Student: A phenylalanine sits among methionines at this site on the target, a bacterial SCP2 domain-containing protein. What suits such a surface?

The target is: MSKNPFLSEAWLDAIIALQEEYDGQLPPPAVKMKMNQIVKGMPFGDEVLHFHLDSSEGAGKLGKGHVDGADVTVTTDYDTARALVVDQNQAAAMQAFMSGRIKVDGDMTKIMTPQPPKNDAQKELDQKIMEMTS

The starting minibinder, 71 residues long, is: SEALELLDEHYEKLKELTDDPDELEKVYEAAKARVEYEIENGEDEDEILYRVEIYILQLYMLYYYLKRRRR

Structure prediction before any mutation:
């Protein structure tokens, strides 16, 4: 499995393809939500990346660009996003939030609601995502 | 359990400070229910504590978010 830089166009395409492969196999979301993401300071392409996460009709799915009617918009920068997702650095999350490097506009309680237990398919998907990310 | 005690300790601190007790309580109750579910199903104690640390982080982030919105 080839590796793609985190949040690159190739990475996004690979995530979308993986989501289609696992469609119907993942646990239902704890909360139905549409979340728009803004990532500043991108190291490739345009300086700002827009994408969304949509759990309004089933397990959450990543898509390119923003959607109308999002419940929440999260703004951060590439280095912060990488620390949270790739490095799984929880201390960095609080530090970034307190310093304003993560901004949340909208329904914060939906973001803070605990996720459902992972089934085996979700665990497998998570592992494949980590294996394909550089 | 140690996980529930830790979660409750931090929630009680935030409850005394917050101007938004209903929103904080909703997230706390969801976190508590998840921890109780995991305990009843025999999940690994170290995994439960790890998730509780995440839930506590989420409660503090919610507290500060709501406090800033009032400004």
């Amino acid at each position: 499995m080839s590796k793609n830089p985190f949040l690159s166009e190739a990475w996004l395409d690979a995530i979308i393809a993986l989501q289609e492969e696992y469609d119907g196999q993942l646990p239902p979301p704890a909360v139905k939500m549409k979340m728009n993401q803004i990532v500043k300071g991108m190291p490739f392409g345009d300086e700002v990346l827009h994408f969304h996460l949509d759990s309004s009709e089933g397990a959450g799915k990543l898509g390119k660009g923003h959607v109308d009617g999002a419940d929440v918009t999260v703004t951060t920068d590439y280095d912060t996003a990488r620390a949270l997702v790739v490095d799984q650095n929880q201390a960095a999350a609080m530090q970034a939030f307190m310093s304003g490097r993560i901004k949340v506009d909208g329904d914060m309680t939906k973001i803070m609601t605990p996720q459902p237990p992972k089934n085996d398919a979700q665990k497998e998907l998570d592992q494949k995502i980590m294996e394909m990310t550089s | 359990s140690e996980a529930l005690e830790l979660l409750d300790e931090h929630y009680e601190k935030l409850k005394e400070l917050t101007d938004d007790p209903d929103e904080l309580e909703k997230v706390y109750e969801a976190a508590k229910a998840r921890v109780e579910y995991e305990i009843e199903n025999g999940e690994d104690e170290d995994e439960i504590l790890y998730r509780v640390e995440i839930y506590i982080l989420q409660l503090y982030m919610l507290y500060y978010y709501l406090k800033r919105r009032r400004r």

Tutor: Every structure and outcome here is predicted, and none rests on a binding measurement. That phenylalanine is the target's F97, accompanied by M94, M98, M108 and M112. The binder's third helix lies across them, while its second helix reaches target T109 and a loop containing P114, P116 and P117. Each candidate changes the binder and is compared with the working design, the best so far.

Student: Does E38Y improve recognition of the target?

Tutor: Yes, predicted recognition improves greatly. The glutamate in helix 2 has no steady partner, whereas tyrosine rests against target P117. Aromatic faces suit proline rings, which may explain the gain, though binder Y50 and L57 also pick up target Q90. E38Y enters the working design.

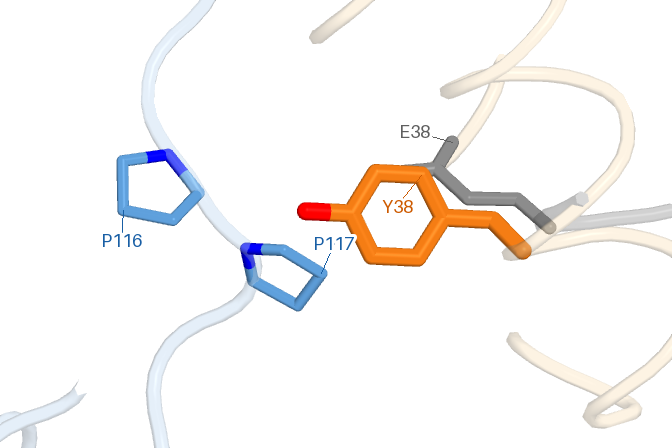
E38Y beside target P116 and P117, with the old side chain gray, the new one orange and target residues blue. The close-ups each come from a single predicted structure, whose polar contacts are dashed; the text follows the consensus of the predictions, so the two can differ.

Student: Could I54T cost the binder some of its grip?

Tutor: No, the modelled grip stays about as before. In helix 3, threonine keeps isoleucine's contact with target Q90 and adds a hydrogen bond to it. That bond may merely replace bonds to water. I54 stays.

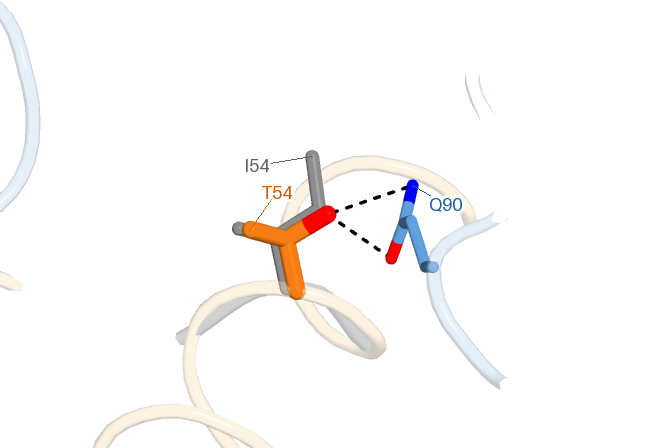
I54T beside target Q90.

Student: Does L57M weaken the interaction?

Tutor: No, the predicted interaction tightens. This helix 3 leucine touches target Q90 and M94, and methionine reaches A93 as well. Binder M61 regains target M112, while binder Y50 leaves Q90. The longer, flexible chain probably fits the target helix better, and L57M is kept.

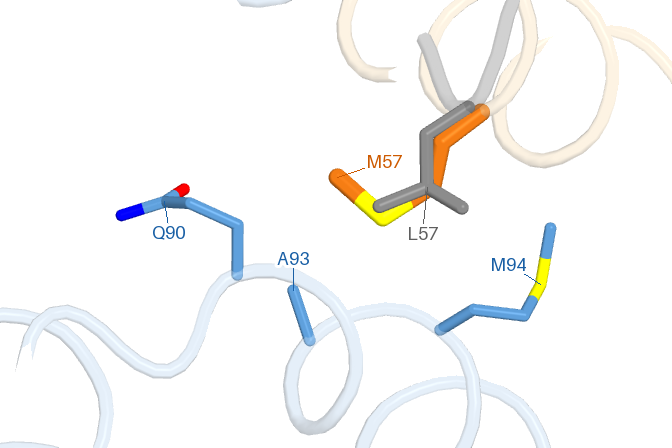
L57M with target Q90, A93 and M94.

Student: If the Y64F variant were made, would it lose grip?

Tutor: No, its expected grip is about the same. Either ring lies against target M98 from helix 3, suggesting that the hydroxyl adds little. The working design retains Y64.

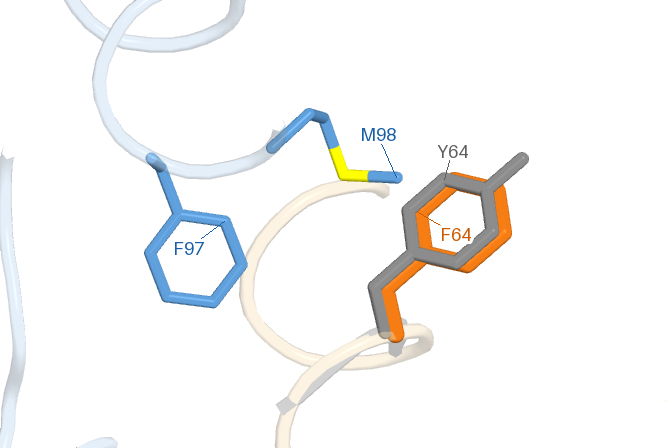
Y64F near target F97 and M98.

Student: Does V27L enhance affinity over the working design?

Tutor: No, predicted affinity is greatly diminished. Valine in helix 2 meets target T109 and M112, and leucine trades T109 for P114. Some contacts form elsewhere, but binder L62 loses target M108, and binder Y65 loses target F97 and V104. The extra bulk seems to shift helix 3 on the hydrophobic patch. V27 stays.

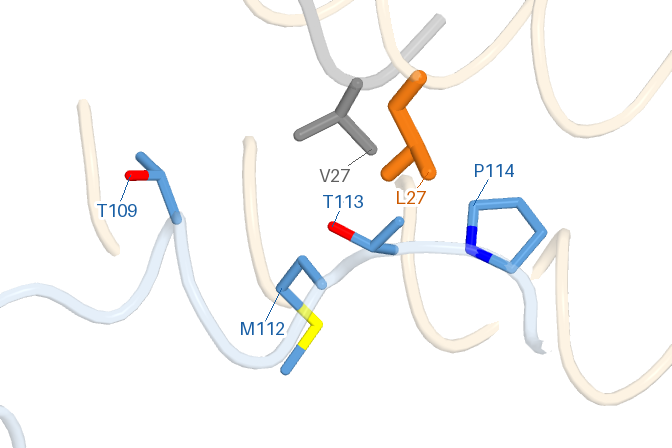
V27L with target T109, M112, T113 and P114.

Student: Tell me what Q58L does to affinity.

Tutor: It lowers computed affinity sharply. Both side chains touch target M112 from helix 3, but with leucine, binder M61 loses target M108. Perhaps a branched, nonpolar chain fits poorly where a longer one with a polar tip sits. Leucine is dropped.

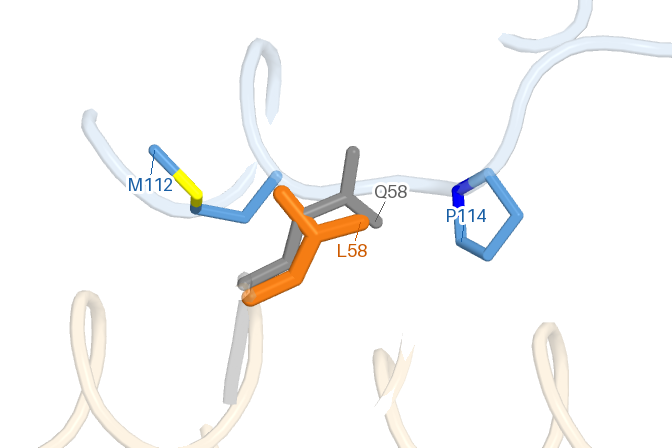
Q58L beside target M112 and P114.

Student: Does E23S confer better recognition?

Tutor: No, predicted recognition is essentially unaffected. Either residue only grazes target T109 from helix 2, so the position looks peripheral. Binder R68 gains a hydrogen bond to the backbone of target F97, without evident benefit. E23 stays.

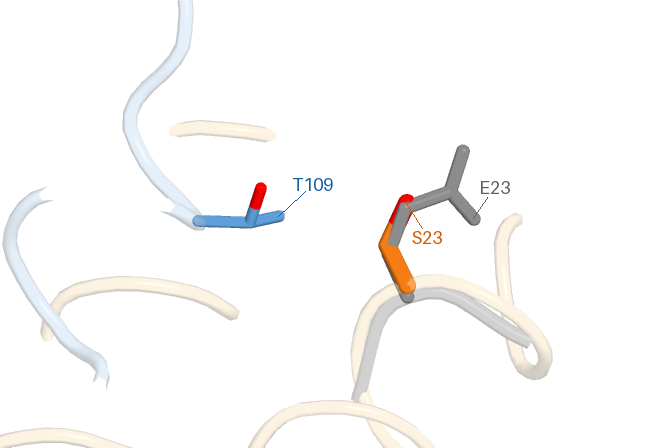
E23S near target T109.

Student: Could Q58R loosen the binder's grip?

Tutor: No, the modelled grip tightens. Arginine keeps the contact with target M112, and binder R34 gains target P114. Like glutamine, and unlike leucine, arginine offers an unbranched stem with a polar end. Its extra length may let the stem cover methionine while the charge reaches water. Q58R is carried forward.

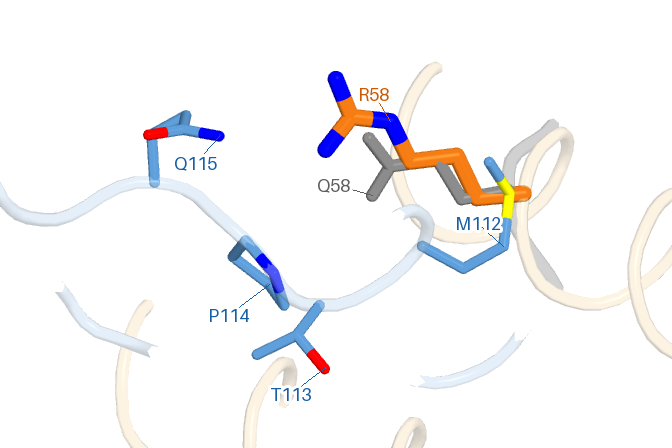
Q58R with target M112, T113, P114 and Q115.

Student: Does A31M make the interaction weaker?

Tutor: No, it is predicted to strengthen it. Alanine in helix 2 scarcely reaches target P114, while methionine settles against it, plausibly filling a gap. Binder K26 gains target T109 and binder R34 gains target P116, although Y38 and M61 give up target P117 and M112, respectively. A31M joins the working design.

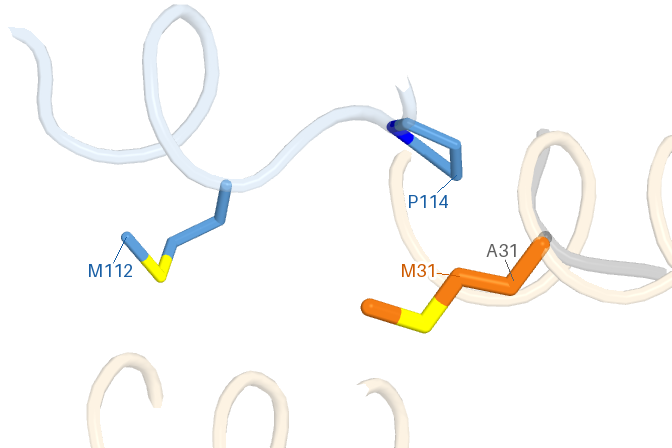
A31M beside target M112 and P114.

Student: If I54T were made in this working design, would it lose grip?

Tutor: No, the expected grip is again about the same. This time threonine only brushes target Q90, where isoleucine makes fuller contact. The position appears to tolerate either, and I54 remains.

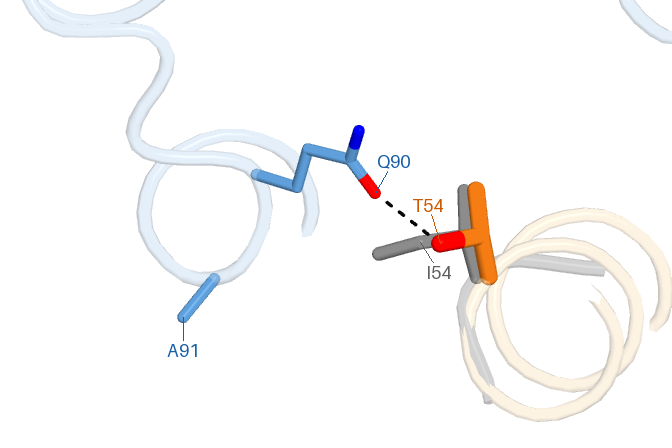
I54T near target Q90 and A91.

Student: Does the H10P candidate show enhanced affinity?

Tutor: No, its predicted affinity is far lower. Neither residue has a steady target contact from helix 1. Proline lacks the backbone hydrogen a helix needs, so it probably disturbs the fold supporting the binding helices. Contacts do shift along both of them. H10 stays.

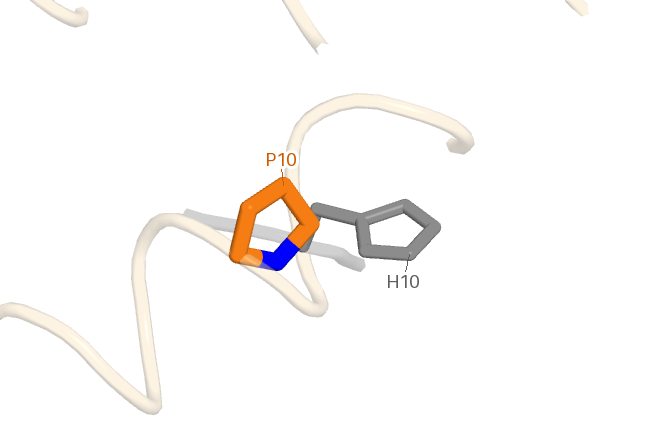
H10P, with the old binder laid onto the new pose and no target residue close enough to draw.

Student: What does L62F do to affinity?

Tutor: It lowers modelled affinity a great deal. Leucine in helix 3 sits against target M108 and T109. Phenylalanine adds M112, but binder E23 and K26 both lose target T109. The ring may wedge helix 2 away, and L62 is retained.

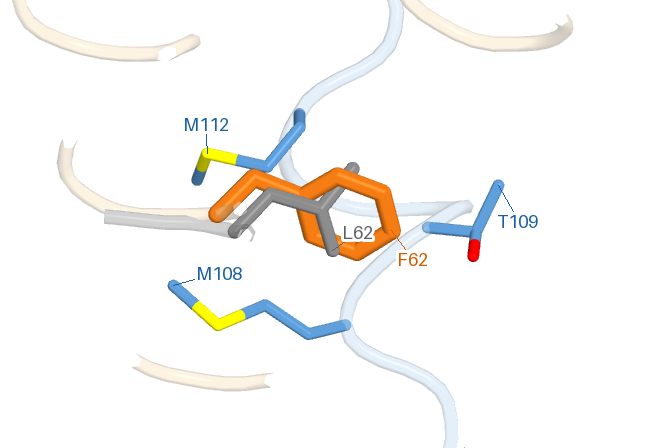
L62F with target M108, T109 and M112.

Student: Does Y55H improve recognition?

Tutor: No, predicted recognition worsens. Both rings meet target P114 from helix 3, so the contacts alone don't explain it. The smaller, more polar histidine may cover proline less well. Y55 stays.

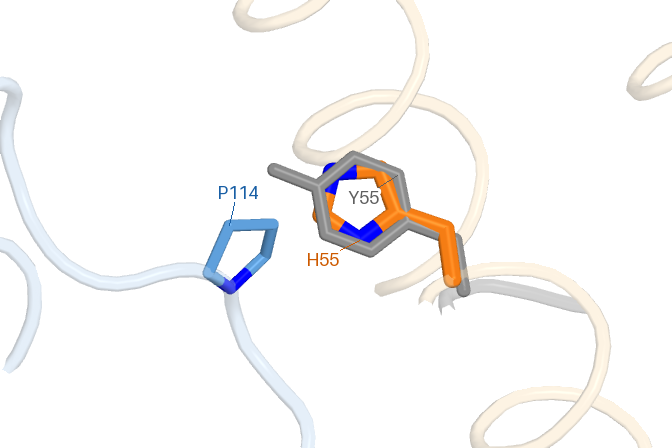
Y55H beside target P114.

Student: Could L49F cost some grip?

Tutor: No, the computed grip is much as before. Neither side chain at this helix 3 position steadily engages the target. Binder Y38 returns to target P117 with no clear gain, and L49 is kept.

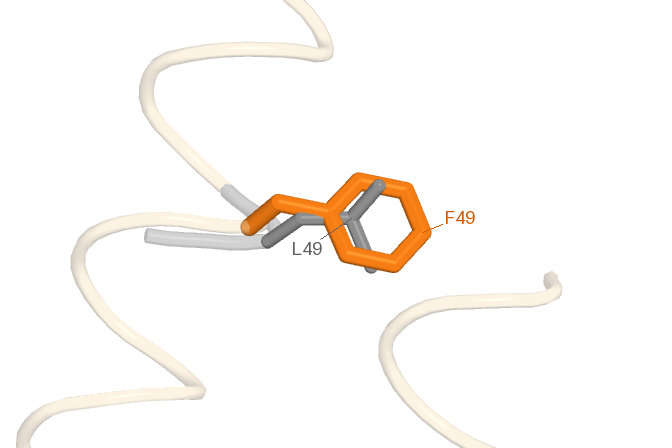
L49F, with no target residue near enough to draw.

Student: Does R34A weaken the interaction?

Tutor: No, the predicted interaction is essentially unaffected. Arginine in helix 2 runs along target P114, P116 and P117 and hydrogen bonds to the backbone of Q115. Alanine keeps only P114, but binder Y38 recovers target P117. That may compensate, or immobilizing arginine may cost about what its contacts earn. R34 stays.

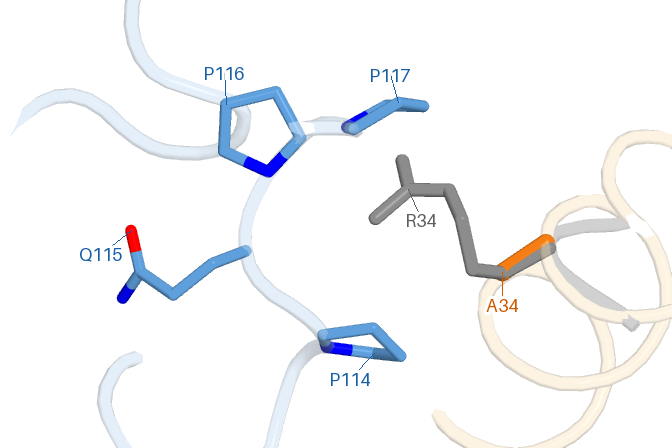
R34A along target P114, Q115, P116 and P117.

Student: Would a Y60R variant lose grip?

Tutor: No, its expected grip is similar. Tyrosine in helix 3 skims target M94, and arginine lies more fully against it, apparently adding too little to matter. Y60 remains.

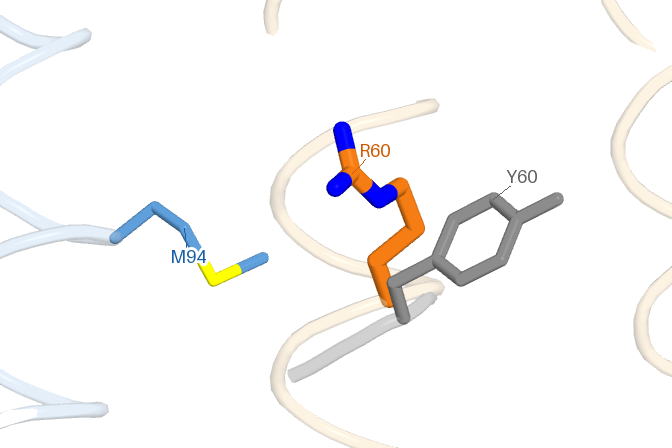
Y60R beside target M94.

Student: Does M61F give higher affinity than the working design?

Tutor: No, predicted affinity falls steeply. Methionine in helix 3 nestles among target M94, F97 and M108. Phenylalanine also reaches M98 and M112, but binder Y64 loses target M98 and binder Y65 loses target V104. A rigid ring probably crowds its neighbors where methionine can bend. M61 stays.

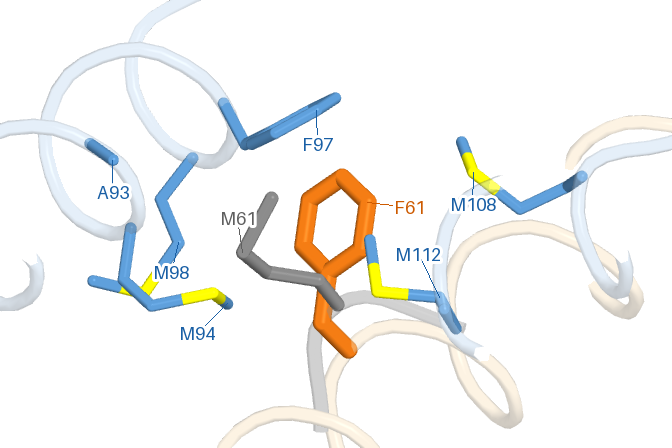
M61F among target M94, F97, M98, M108 and M112.

Student: Tell me what R68K does to affinity.

Tutor: It leaves computed affinity about unchanged. Near the end of helix 3, arginine only brushes target F97 and M98, and lysine has no lasting contact, so there is probably little to lose. R68 is retained.

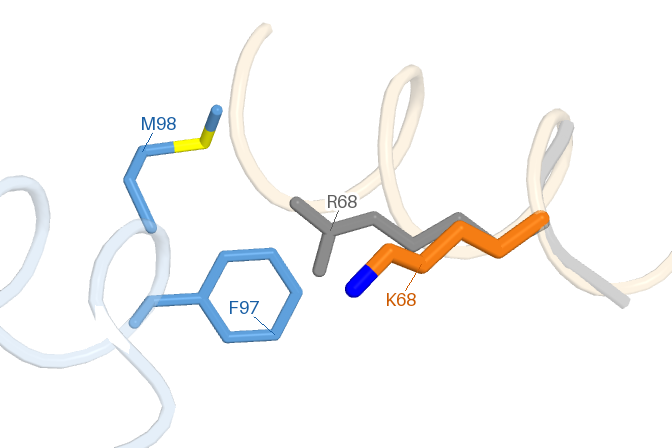
R68K near target F97 and M98.

Student: Which design comes out best overall?

Tutor: The one carrying A31M/E38Y/L57M/Q58R. It is predicted to bind far better than the start, and its interface is modelled with confidence.

Its sequence is: SEALELLDEHYEKLKELTDDPDELEKVYEAMKARVEYYIENGEDEDEILYRVEIYIMRLYMLYYYLKRRRR

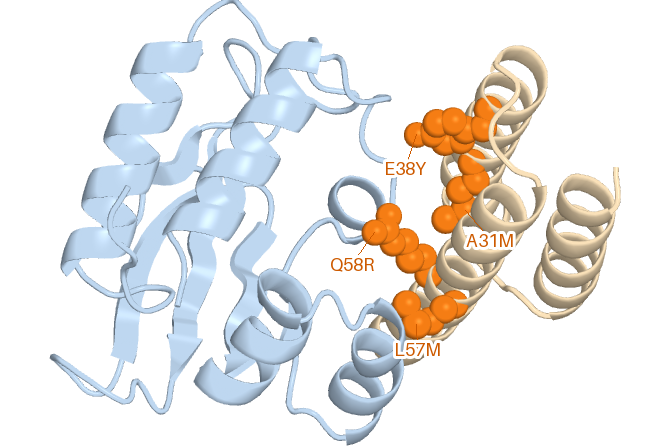
The final complex, with the target pale blue, the binder pale orange and the A31M/E38Y/L57M/Q58R side chains as orange spheres.

Student: So what does this target want from a binder?

Tutor: On the methionine-rich patch, the predictions favor nonpolar side chains of the size that fits: flexible methionines at binder positions 57 and 61, leucine at 62 and a small valine at 27. A ring at 64 covers target M98. Binder Y65, though never varied, meets target V104 and M108 and hydrogen bonds to the backbone of G106. At binder 58, they favor a long chain with a polar end, arginine over glutamine.

Along the target's proline loop, they favor methionine at binder 31 and tyrosines at 38 and 55, although the contact made by Y38 comes and goes and is absent from the final model. Binder positions 23, 34, 49, 54, 60 and 68 tolerate the changes tried.

They disfavor extra bulk at 27, phenylalanine at 61 or 62, leucine at 58, histidine at 55 and proline within helix 1. Above all, they warn against a larger side chain that touches more of the hydrophobic patch while displacing its neighbors from the target.